Single and paired replacements in a nanobody against a Bacilli aldo-keto reductase

Target, an aldo-keto reductase from Bacilli: MTLYDKFYLNDGTTLPHVGLGTVHIQGGKGIHQVHSALDVGYRVLDTATGYNNEGMVGEAVRSSSIPREQLYVSDKLPGLAHQYDKAIDLIQETLYRTGLDYFDKYLIHWPNPKEGLYVEAWQALVDAQKYGLIKTIGVSNVFT

Starting nanobody (numbered sequentially, not by an antibody scheme): EVQLVESGGGLVQAGGSLRLSCVASGITISDHLIAWYRQPPGNERDWVATIYKSTINYADSVKGRFTVSRDNAKNTLYLQMNSLEPEDTATYYCWDLRSRIWGQGTLVTVSS

Predicted structure:
């Protein structure tokens, strides 16, 4: 798998194994780190609300010389956004924080399966995909 | 106060065309995600299309036949409907995601 491979998911696609996880990258120094990764061929950027860095990731994407459509940016819905309206509001907020018009991938980050509300969060992702805010949706940290 | 007012509905023969308008007040439509929905008689509202910034998405059933455009100076959204089919008969609504406000709707009837 090369650094330039695109995600391909179960709708006929698969994800590449190689992408830049941003969990330890923050602030203005973080923008330079992301740009350095892009310079060496990374095209996939993974963030989440809990990484506390969405603004930096968004700024790095928007200030990059690489066209947005050649970048693959993913985010995650935290488990606290269980209800449909809260999930929709959070997705909009992550777009505001990143300054992006859309995400390429958005996952449910499900830390507590016993709460039983992920069906509403899933419907929010389905609707966000319908609206064009998210291209690909899925779940993570689920053992089923 | 957010208001959305649809207009341009009417009776049209199958294969025909119609342009709907959605005039907004209380918001700047270029800053908002605005959607077109339709409600066929006796059915639930169905999503038709969405515009947000430079991104426009369409339901599969209307893709290639319907076109969304925006006039920011008039704060107005348009839905150009071509190659109309009887199944397109519905009351058409615009909807603002942020405020959750619906327009009052405009009726489109497509006769065979």
């Amino acid at each position: 798998m090369t650094l330039y491979d695109k995600f391909y998911l179960n709708d006929g696609t698969t994800l590449p194994h190689v992408g830049l996880g941003t969990v330890h990258i923050q602030g203005g120094k973080g923008i330079h780190q992301v740009h350095s990764a892009l310079d060496v061929g990374y095209r996939v950027l993974d963030t989440a609300t809990g990484y506390n860095n969405e603004g930096m990731v968004g700024e790095a994407v928007r200030s990059s010389s690489i066209p947005r459509e050649q970048l693959y940016v993913s985010d995650k819905l935290p488990g606290l956004a269980h209800q449909y309206d809260k999930a929709i509001d959070l997705i909009q907020e992550t777009l505001y924080r990143t300054g992006l018009d859309y995400f390429d991938k958005y996952l449910i980050h499900w830390p507590n399966p016993k709460e039983g509300l992920y069906v509403e969060a899933w419907q929010a992702l389905v609707d966000a995909q319908k609206y064009g805010l998210i291209k690909t949706i899925g779940v993570s940290n689920v053992f089923t | 106060e957010v208001q959305l007012v649809e207009s341009g509905g009417g009776l049209v023969q199958a294969g025909g065309s119609l342009r709907l308008s959605c005039v907004a007040s209380g918001i700047t439509i270029s800053d908002h995600l605005i959607a077109w929905y339709r409600q066929p008689p006796g059915n639930e509202r169905d999503w038709v299309a969405t515009i947000y910034k430079s991104t426009i998405n369409y339901a599969d059933s209307v893709k290639g036949r319907f076109t969304v455009s925006r006039d920011n100076a008039k704060n107005t959204l348009y839905l150009q409907m071509n190659s109309l089919e009887p199944e397109d008969t519905a009351t058409y609504y615009c909807w603002d995601l942020r405020s959750r406000i619906w327009g009052q709707g405009t009726l489109v009837t497509v006769s065979s």

All structures and effects on binding were predicted rather than measured, and are at best reasonable guesses.

Step 1. N57D and L97G replaced Asn57 in CDR2, which lay against target Tyr131, and Leu97 in CDR3, which lay against target Gln92. The variant scored far below the starting design, which remained the running best. It could not be placed reliably on the target. The added charge or the loss of the leucine side chain may have been responsible.

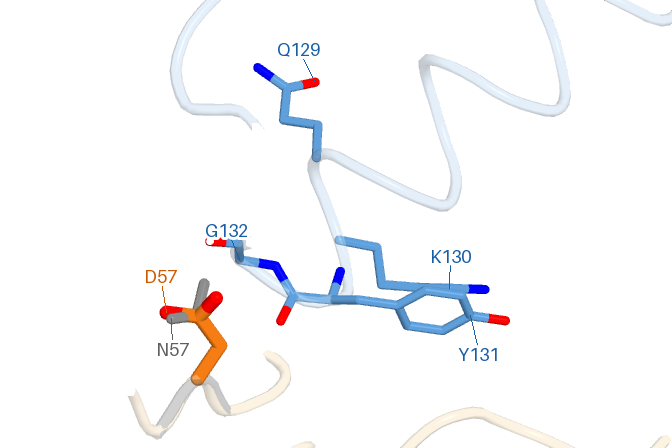
N57D overlaid on the earlier pose near target Lys130 and Tyr131, with the old side chain in gray, the new one in orange and target residues in blue. The close-ups each come from a single predicted structure, whose polar contacts are dashed; the text goes by what most predictions agree on, which may be fewer bonds.

Step 2. Y52L replaced a CDR2 tyrosine that rested against target Asp101 and Leu133. Predicted binding was greatly reduced, and the replacement was dropped. No dependable complex emerged, suggesting that a shorter, branched side chain could not supply the broad surface of the ring.

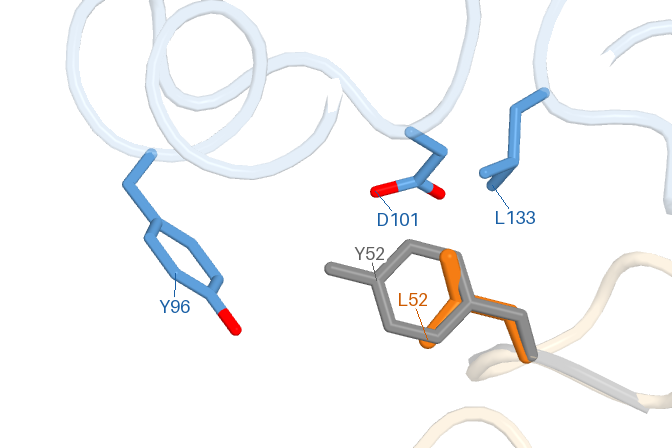
Y52L overlaid on the earlier pose beside target Tyr96, Asp101 and Leu133.

Step 3. R100Y replaced the CDR3 arginine that formed salt bridges with Asp85 and Asp89 on a target helix. By the model, the variant was much less likely to bind, and it was set aside. Its position on the target was uncertain, probably because neutral tyrosine could not pair with the acidic patch as arginine had.

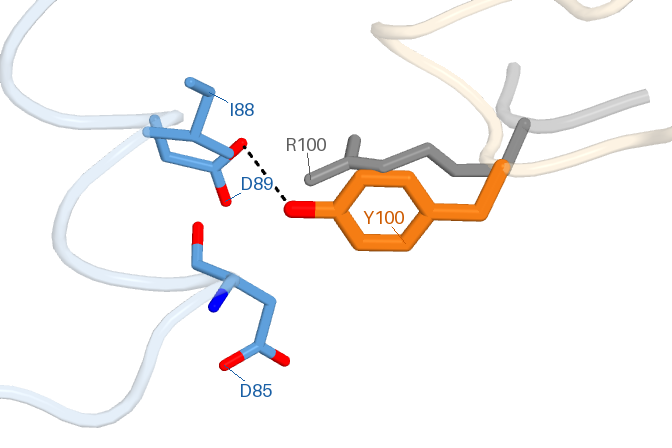
R100Y with target Asp85, Ile88 and Asp89.

Step 4. T50I and T55S altered two CDR2 threonines, of which Thr50 sat against target Tyr131 and Thr55 only grazed target Gly132. The pair underperformed badly in silico and was not kept. The model found no convincing binding arrangement. The larger isoleucine may have crowded Tyr131, although the serine could not be ruled out as the cause.

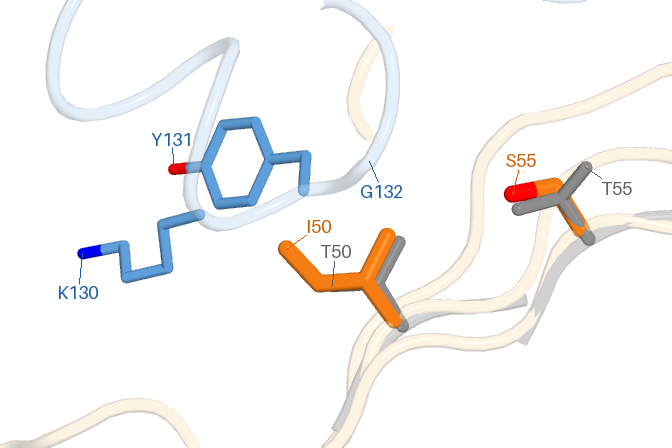
T50I and T55S overlaid on the earlier pose near target Lys130, Tyr131 and Gly132.

Step 5. N57R replaced the CDR2 asparagine beside target Tyr131. Predicted binding was essentially unchanged, so the starting design stayed the running best. Arg57 lay along target Tyr131 and Gly132 and hydrogen-bonded to the backbone of target Gln129, while binder Ser54 gained a hydrogen bond to target Asp101. The position evidently had room for a long polar side chain, but the added contacts brought no clear benefit.

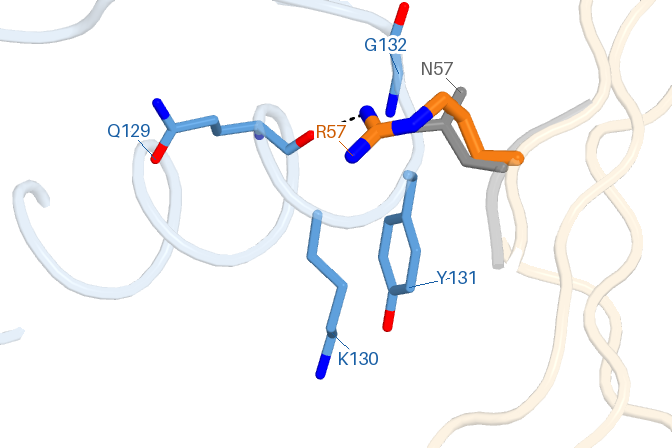
N57R with target Gln129, Lys130, Tyr131 and Gly132.

Step 6. L33F and N57Y replaced Leu33 in CDR1, which contacted target Tyr131 and Leu133, and Asn57 in CDR2, which also met Tyr131. The variant scored well below the running best and was discarded. It had no trustworthy bound pose. Added rings may have overfilled the already enclosed space around Tyr131, though neither was tested separately.

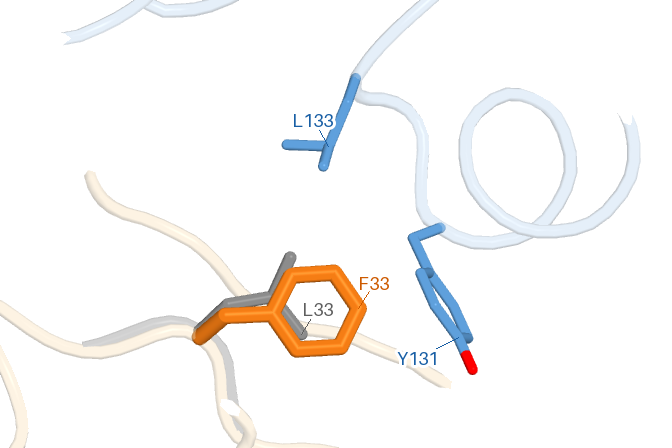
L33F overlaid on the earlier pose beside target Tyr131 and Leu133.

Step 7. Y52F and T55I replaced Tyr52, in contact with target Asp101 and Leu133, and Thr55, at the edge of target Gly132, both in CDR2. The pair outperformed the starting design in silico and became the running best. Phe52 nestled against target Leu95, Tyr96 and Leu133, and Ile55 covered target Asp101, Tyr102 and Gly132. Binder Lys53 lost its salt bridge to Asp101 but hydrogen-bonded to the backbone of target Leu100. Binder Ser54 gained a hydrogen bond to Asp101, as did the backbone of binder Asp31 to Tyr96. The more hydrophobic side chains probably seated CDR2 more snugly, though their shares of the gain were unknown.

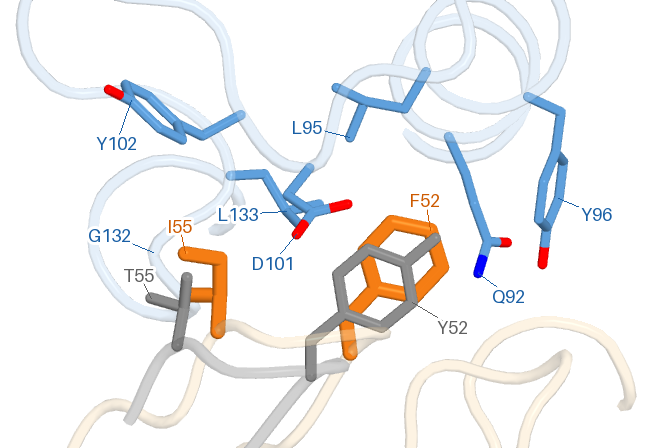
Y52F and T55I with target Leu95, Tyr96, Asp101, Tyr102, Gly132 and Leu133.

Step 8. H32V and W95Y replaced His32 in CDR1, which brushed target Gln92 and Tyr96, and Trp95 in CDR3, which lay against target Tyr131. Predicted binding was sharply reduced, and neither replacement was retained. The model could not settle on a complex. Shrinking the tryptophan may have opened a gap beside Tyr131, but the valine could also have disturbed CDR1.

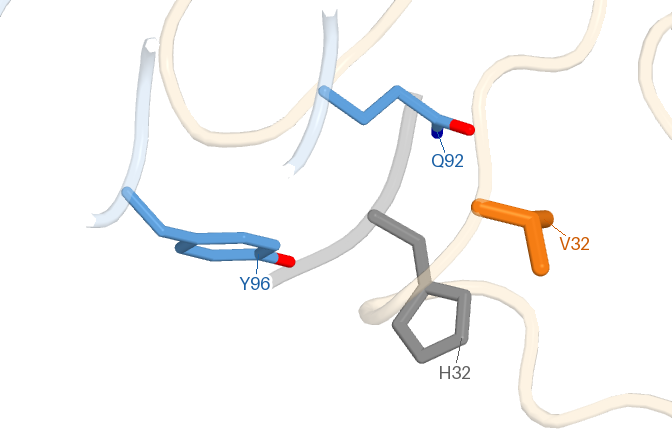
H32V with target Gln92 and Tyr96.

Step 9. D31N and K53R changed CDR1 and CDR2, respectively. The backbone of Asp31 had hydrogen-bonded to target Tyr96, while Lys53 had touched target Tyr96 and Asp101 and bonded to the backbone of target Leu100. This variant was more likely to bind, by the model, and became the running best. Asn31 kept the backbone bond, and Arg53 stayed against Asp101 while bonding to the backbones of both target Leu95 and Leu100. Arginine's forked tip is well suited to bridging carbonyl oxygens, although removing the charge at binder position 31 may also have helped.

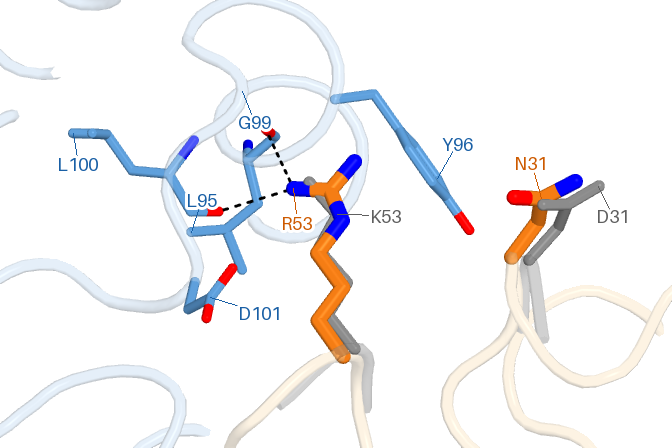
K53R and D31N with target Leu95, Tyr96, Leu100 and Asp101.

Step 10. L33N and I55D replaced Leu33 in CDR1, which met target Tyr131 and Leu133, and Ile55 in CDR2, which met target Asp101 and Gly132. The variant fell far below the running best in silico and was dropped. The nanobody adopted a different pose, in which Asn33 hydrogen-bonded to the backbone of Tyr131 and Asp55 made no lasting contact. Both replacements removed hydrophobic surface, and Asp55 may also have been repelled by Asp101.

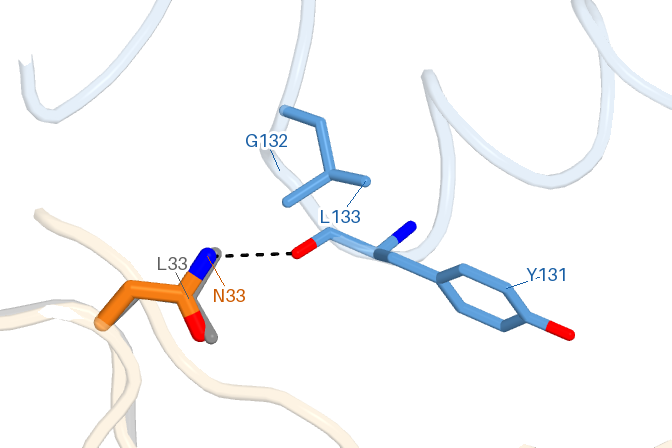
L33N with target Tyr131, Gly132 and Leu133, the old and new binders superposed.

Step 11. L97V and R100S shortened two CDR3 residues: Leu97, which lay against target Ile88 and Gln92, and Arg100, which paired with target Asp85 and Asp89. Predicted binding was reduced, and the running best stood. Val97 only just reached its neighbours, Ser100 had no consistent partner, and binder Trp95 lost contact with target Tyr131. Binder Arg98 formed a salt bridge with Asp89 and binder Leu33 reached Gln92, which apparently did not make up for the losses.

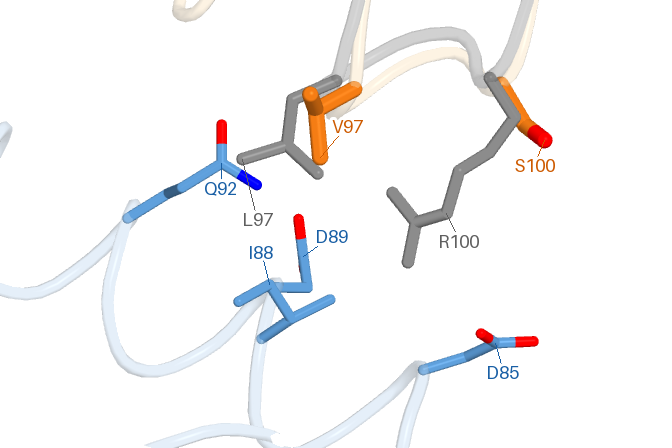
L97V and R100S with target Asp85, Ile88, Asp89 and Gln92.

Step 12. S54T and R98Q replaced Ser54 in CDR2, which hydrogen-bonded to target Asp101 through both backbone and side chain, and Arg98 in CDR3, which skimmed target Gln92 and Tyr96. The variant scored about level with the running best and was not adopted. Thr54 touched Asp101 and kept the side-chain bond, but not the backbone one. Gln98 settled against Gln92 and Tyr96 and hydrogen-bonded to the latter, without net benefit.

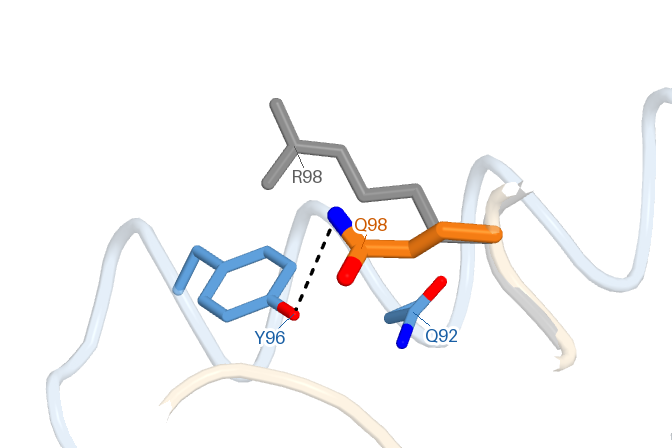
R98Q with target Gln92 and Tyr96.

Step 13. S54T was made alone, again replacing the CDR2 serine bonded to target Asp101. Predicted binding was about the same, and serine was retained. Thr54 again exchanged the backbone bond for closer packing while keeping the side-chain bond, so either small hydroxyl residue seemed adequate. Comparison with step 12 implied that R98Q had also been roughly neutral.

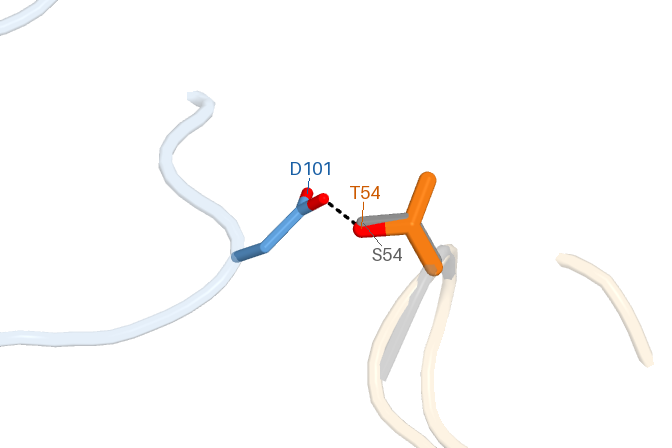
S54T with target Asp101.

Step 14. R98G removed the CDR3 side chain that lightly touched target Gln92 and Tyr96. Predicted binding was improved, and the variant became the running best. Gly98 made only a glancing contact with Gln92, and binder Leu97 lost its contact with that residue, so the contacts did not explain the gain. Glycine may have allowed a more favorable loop conformation.

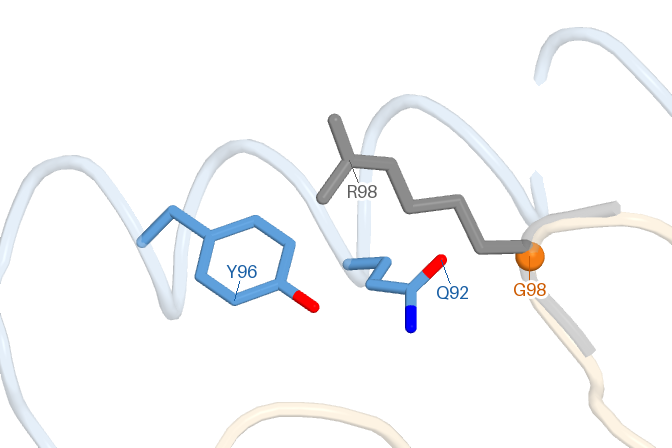
R98G with target Gln92 and Tyr96.

Step 15. F52L and G98K replaced Phe52 in CDR2, which met target Leu95, Tyr96, Asp101 and Leu133, and Gly98 in CDR3, at the fringe of target Gln92. By the model, the variant was far less likely to bind, and it was discarded. No reliable pose was obtained. Loss of the ring was the likelier cause given step 2, although the lysine may have contributed.

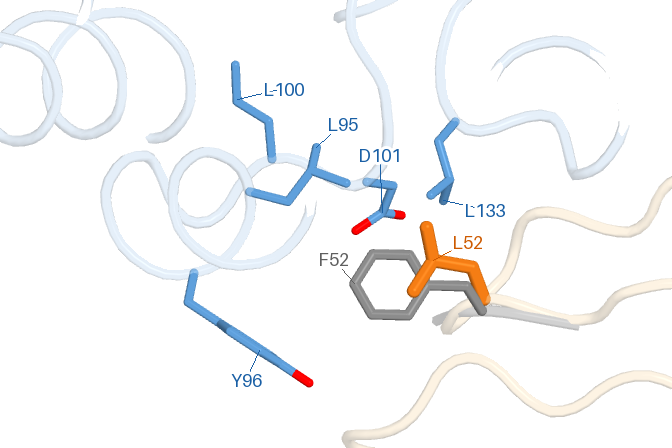
F52L overlaid on the earlier pose beside target Leu95, Tyr96, Asp101 and Leu133.

Step 16. I55F and R100K replaced Ile55 in CDR2, which covered target Asp101, Tyr102 and Gly132, and Arg100 in CDR3, which bridged target Asp85 and Asp89. The pair underperformed the running best by a wide margin in silico and was not kept. Phe55 no longer met Tyr102, Lys100 paired only with Asp89, and binder Ser54 lost its backbone bond to Asp101. Binder Arg53 and Leu97 gained contacts with target Gly99 and Gln92, respectively. Shape therefore seemed to matter beyond hydrophobicity or charge, at one or both positions.

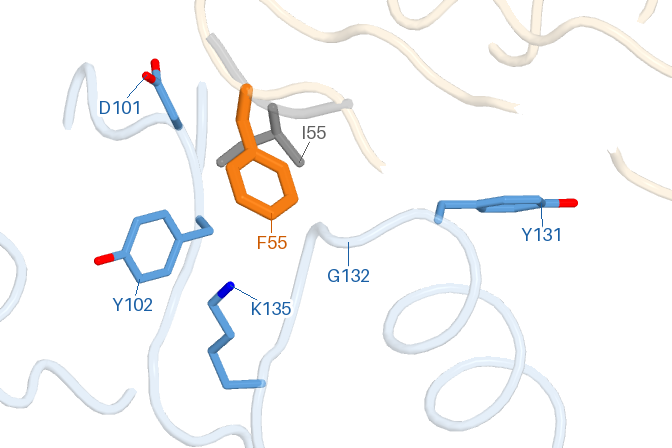
I55F with target Asp101, Tyr102, Tyr131 and Gly132.

Step 17. R53H replaced the CDR2 arginine that bonded to the backbones of target Leu95 and Leu100 and lay against target Tyr96 and Asp101. The variant scored below the running best, so arginine stayed. His53 touched and hydrogen-bonded to Asp101, but the bonds to the target backbone were gone, and binder Ser54 lost its own backbone bond to Asp101. Histidine was probably too short to reach the carbonyls available to lysine or arginine.

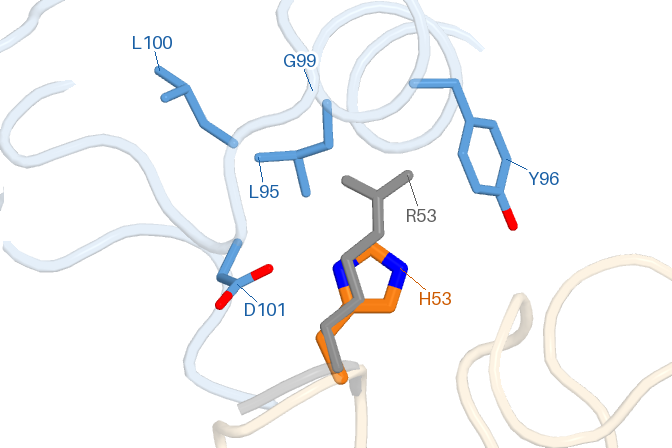
R53H with target Leu95, Tyr96, Leu100 and Asp101.

Step 18. T50I and F52L replaced Thr50, next to target Tyr131, and Phe52, which met target Leu95, Tyr96, Asp101 and Leu133, both in CDR2. Predicted binding was severely reduced, and the running best was unchanged. The complex could not be modelled with confidence, as with every earlier variant carrying either replacement. Only leucine at position 52 had been shown to cause this alone, so the effect of Ile50 remained uncertain.

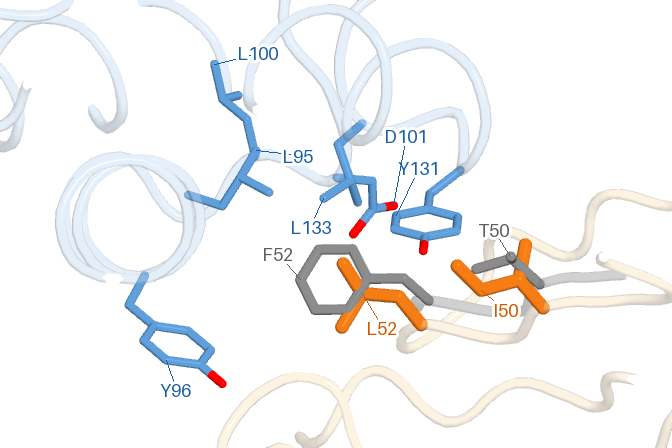
F52L and T50I with target Leu95, Tyr96, Asp101, Tyr131 and Leu133.

The overall best design came from step 14 and carried D31N, Y52F, K53R, T55I and R98G. It scored far above the starting nanobody, and its interface was predicted with confidence.

Final nanobody: EVQLVESGGGLVQAGGSLRLSCVASGITISNHLIAWYRQPPGNERDWVATIFRSIINYADSVKGRFTVSRDNAKNTLYLQMNSLEPEDTATYYCWDLGSRIWGQGTLVTVSS

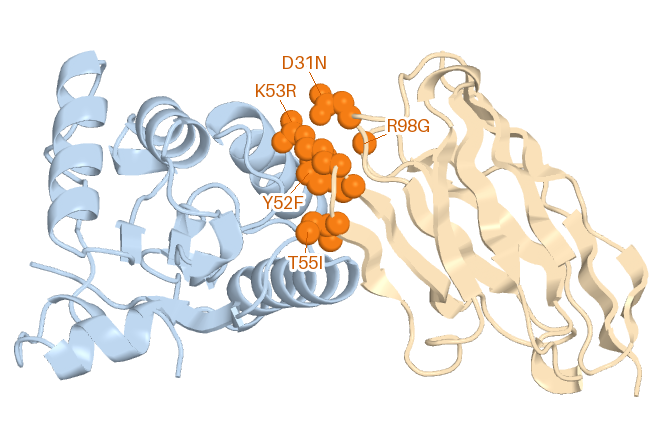
The final complex, with the target in pale blue, the binder in pale orange and the side chains that differ from the start as orange spheres.

The predictions favored a close enclosure of target Tyr131 by binder Leu33, Trp47, Thr50, Asn57 and Trp95, with a hydrogen bond from framework Tyr37. In CDR2, they favored an aromatic ring at position 52 against target Leu95, Tyr96 and Leu133, and arginine at 53 to reach the backbones of target Leu95 and Leu100. Serine or threonine suited binder position 54 beside target Asp101, and isoleucine suited position 55 over target Tyr102 and Gly132. In CDR3, the preferred arrangement was Leu97 against target Ile88, glycine at 98, and Arg100 spanning target Asp85 and Asp89.

The model disfavored leucine at binder position 52, histidine at 53 and every tested alternative to Arg100, although only tyrosine was tried there alone. Paired replacements also argued, less directly, against resizing the hydrophobic residues around target Tyr131, shortening binder Leu97, or placing an acid or a ring at binder position 55. Extra contacts alone were a poor guide, since those gained at binder positions 57 and 98 left predicted binding about the same.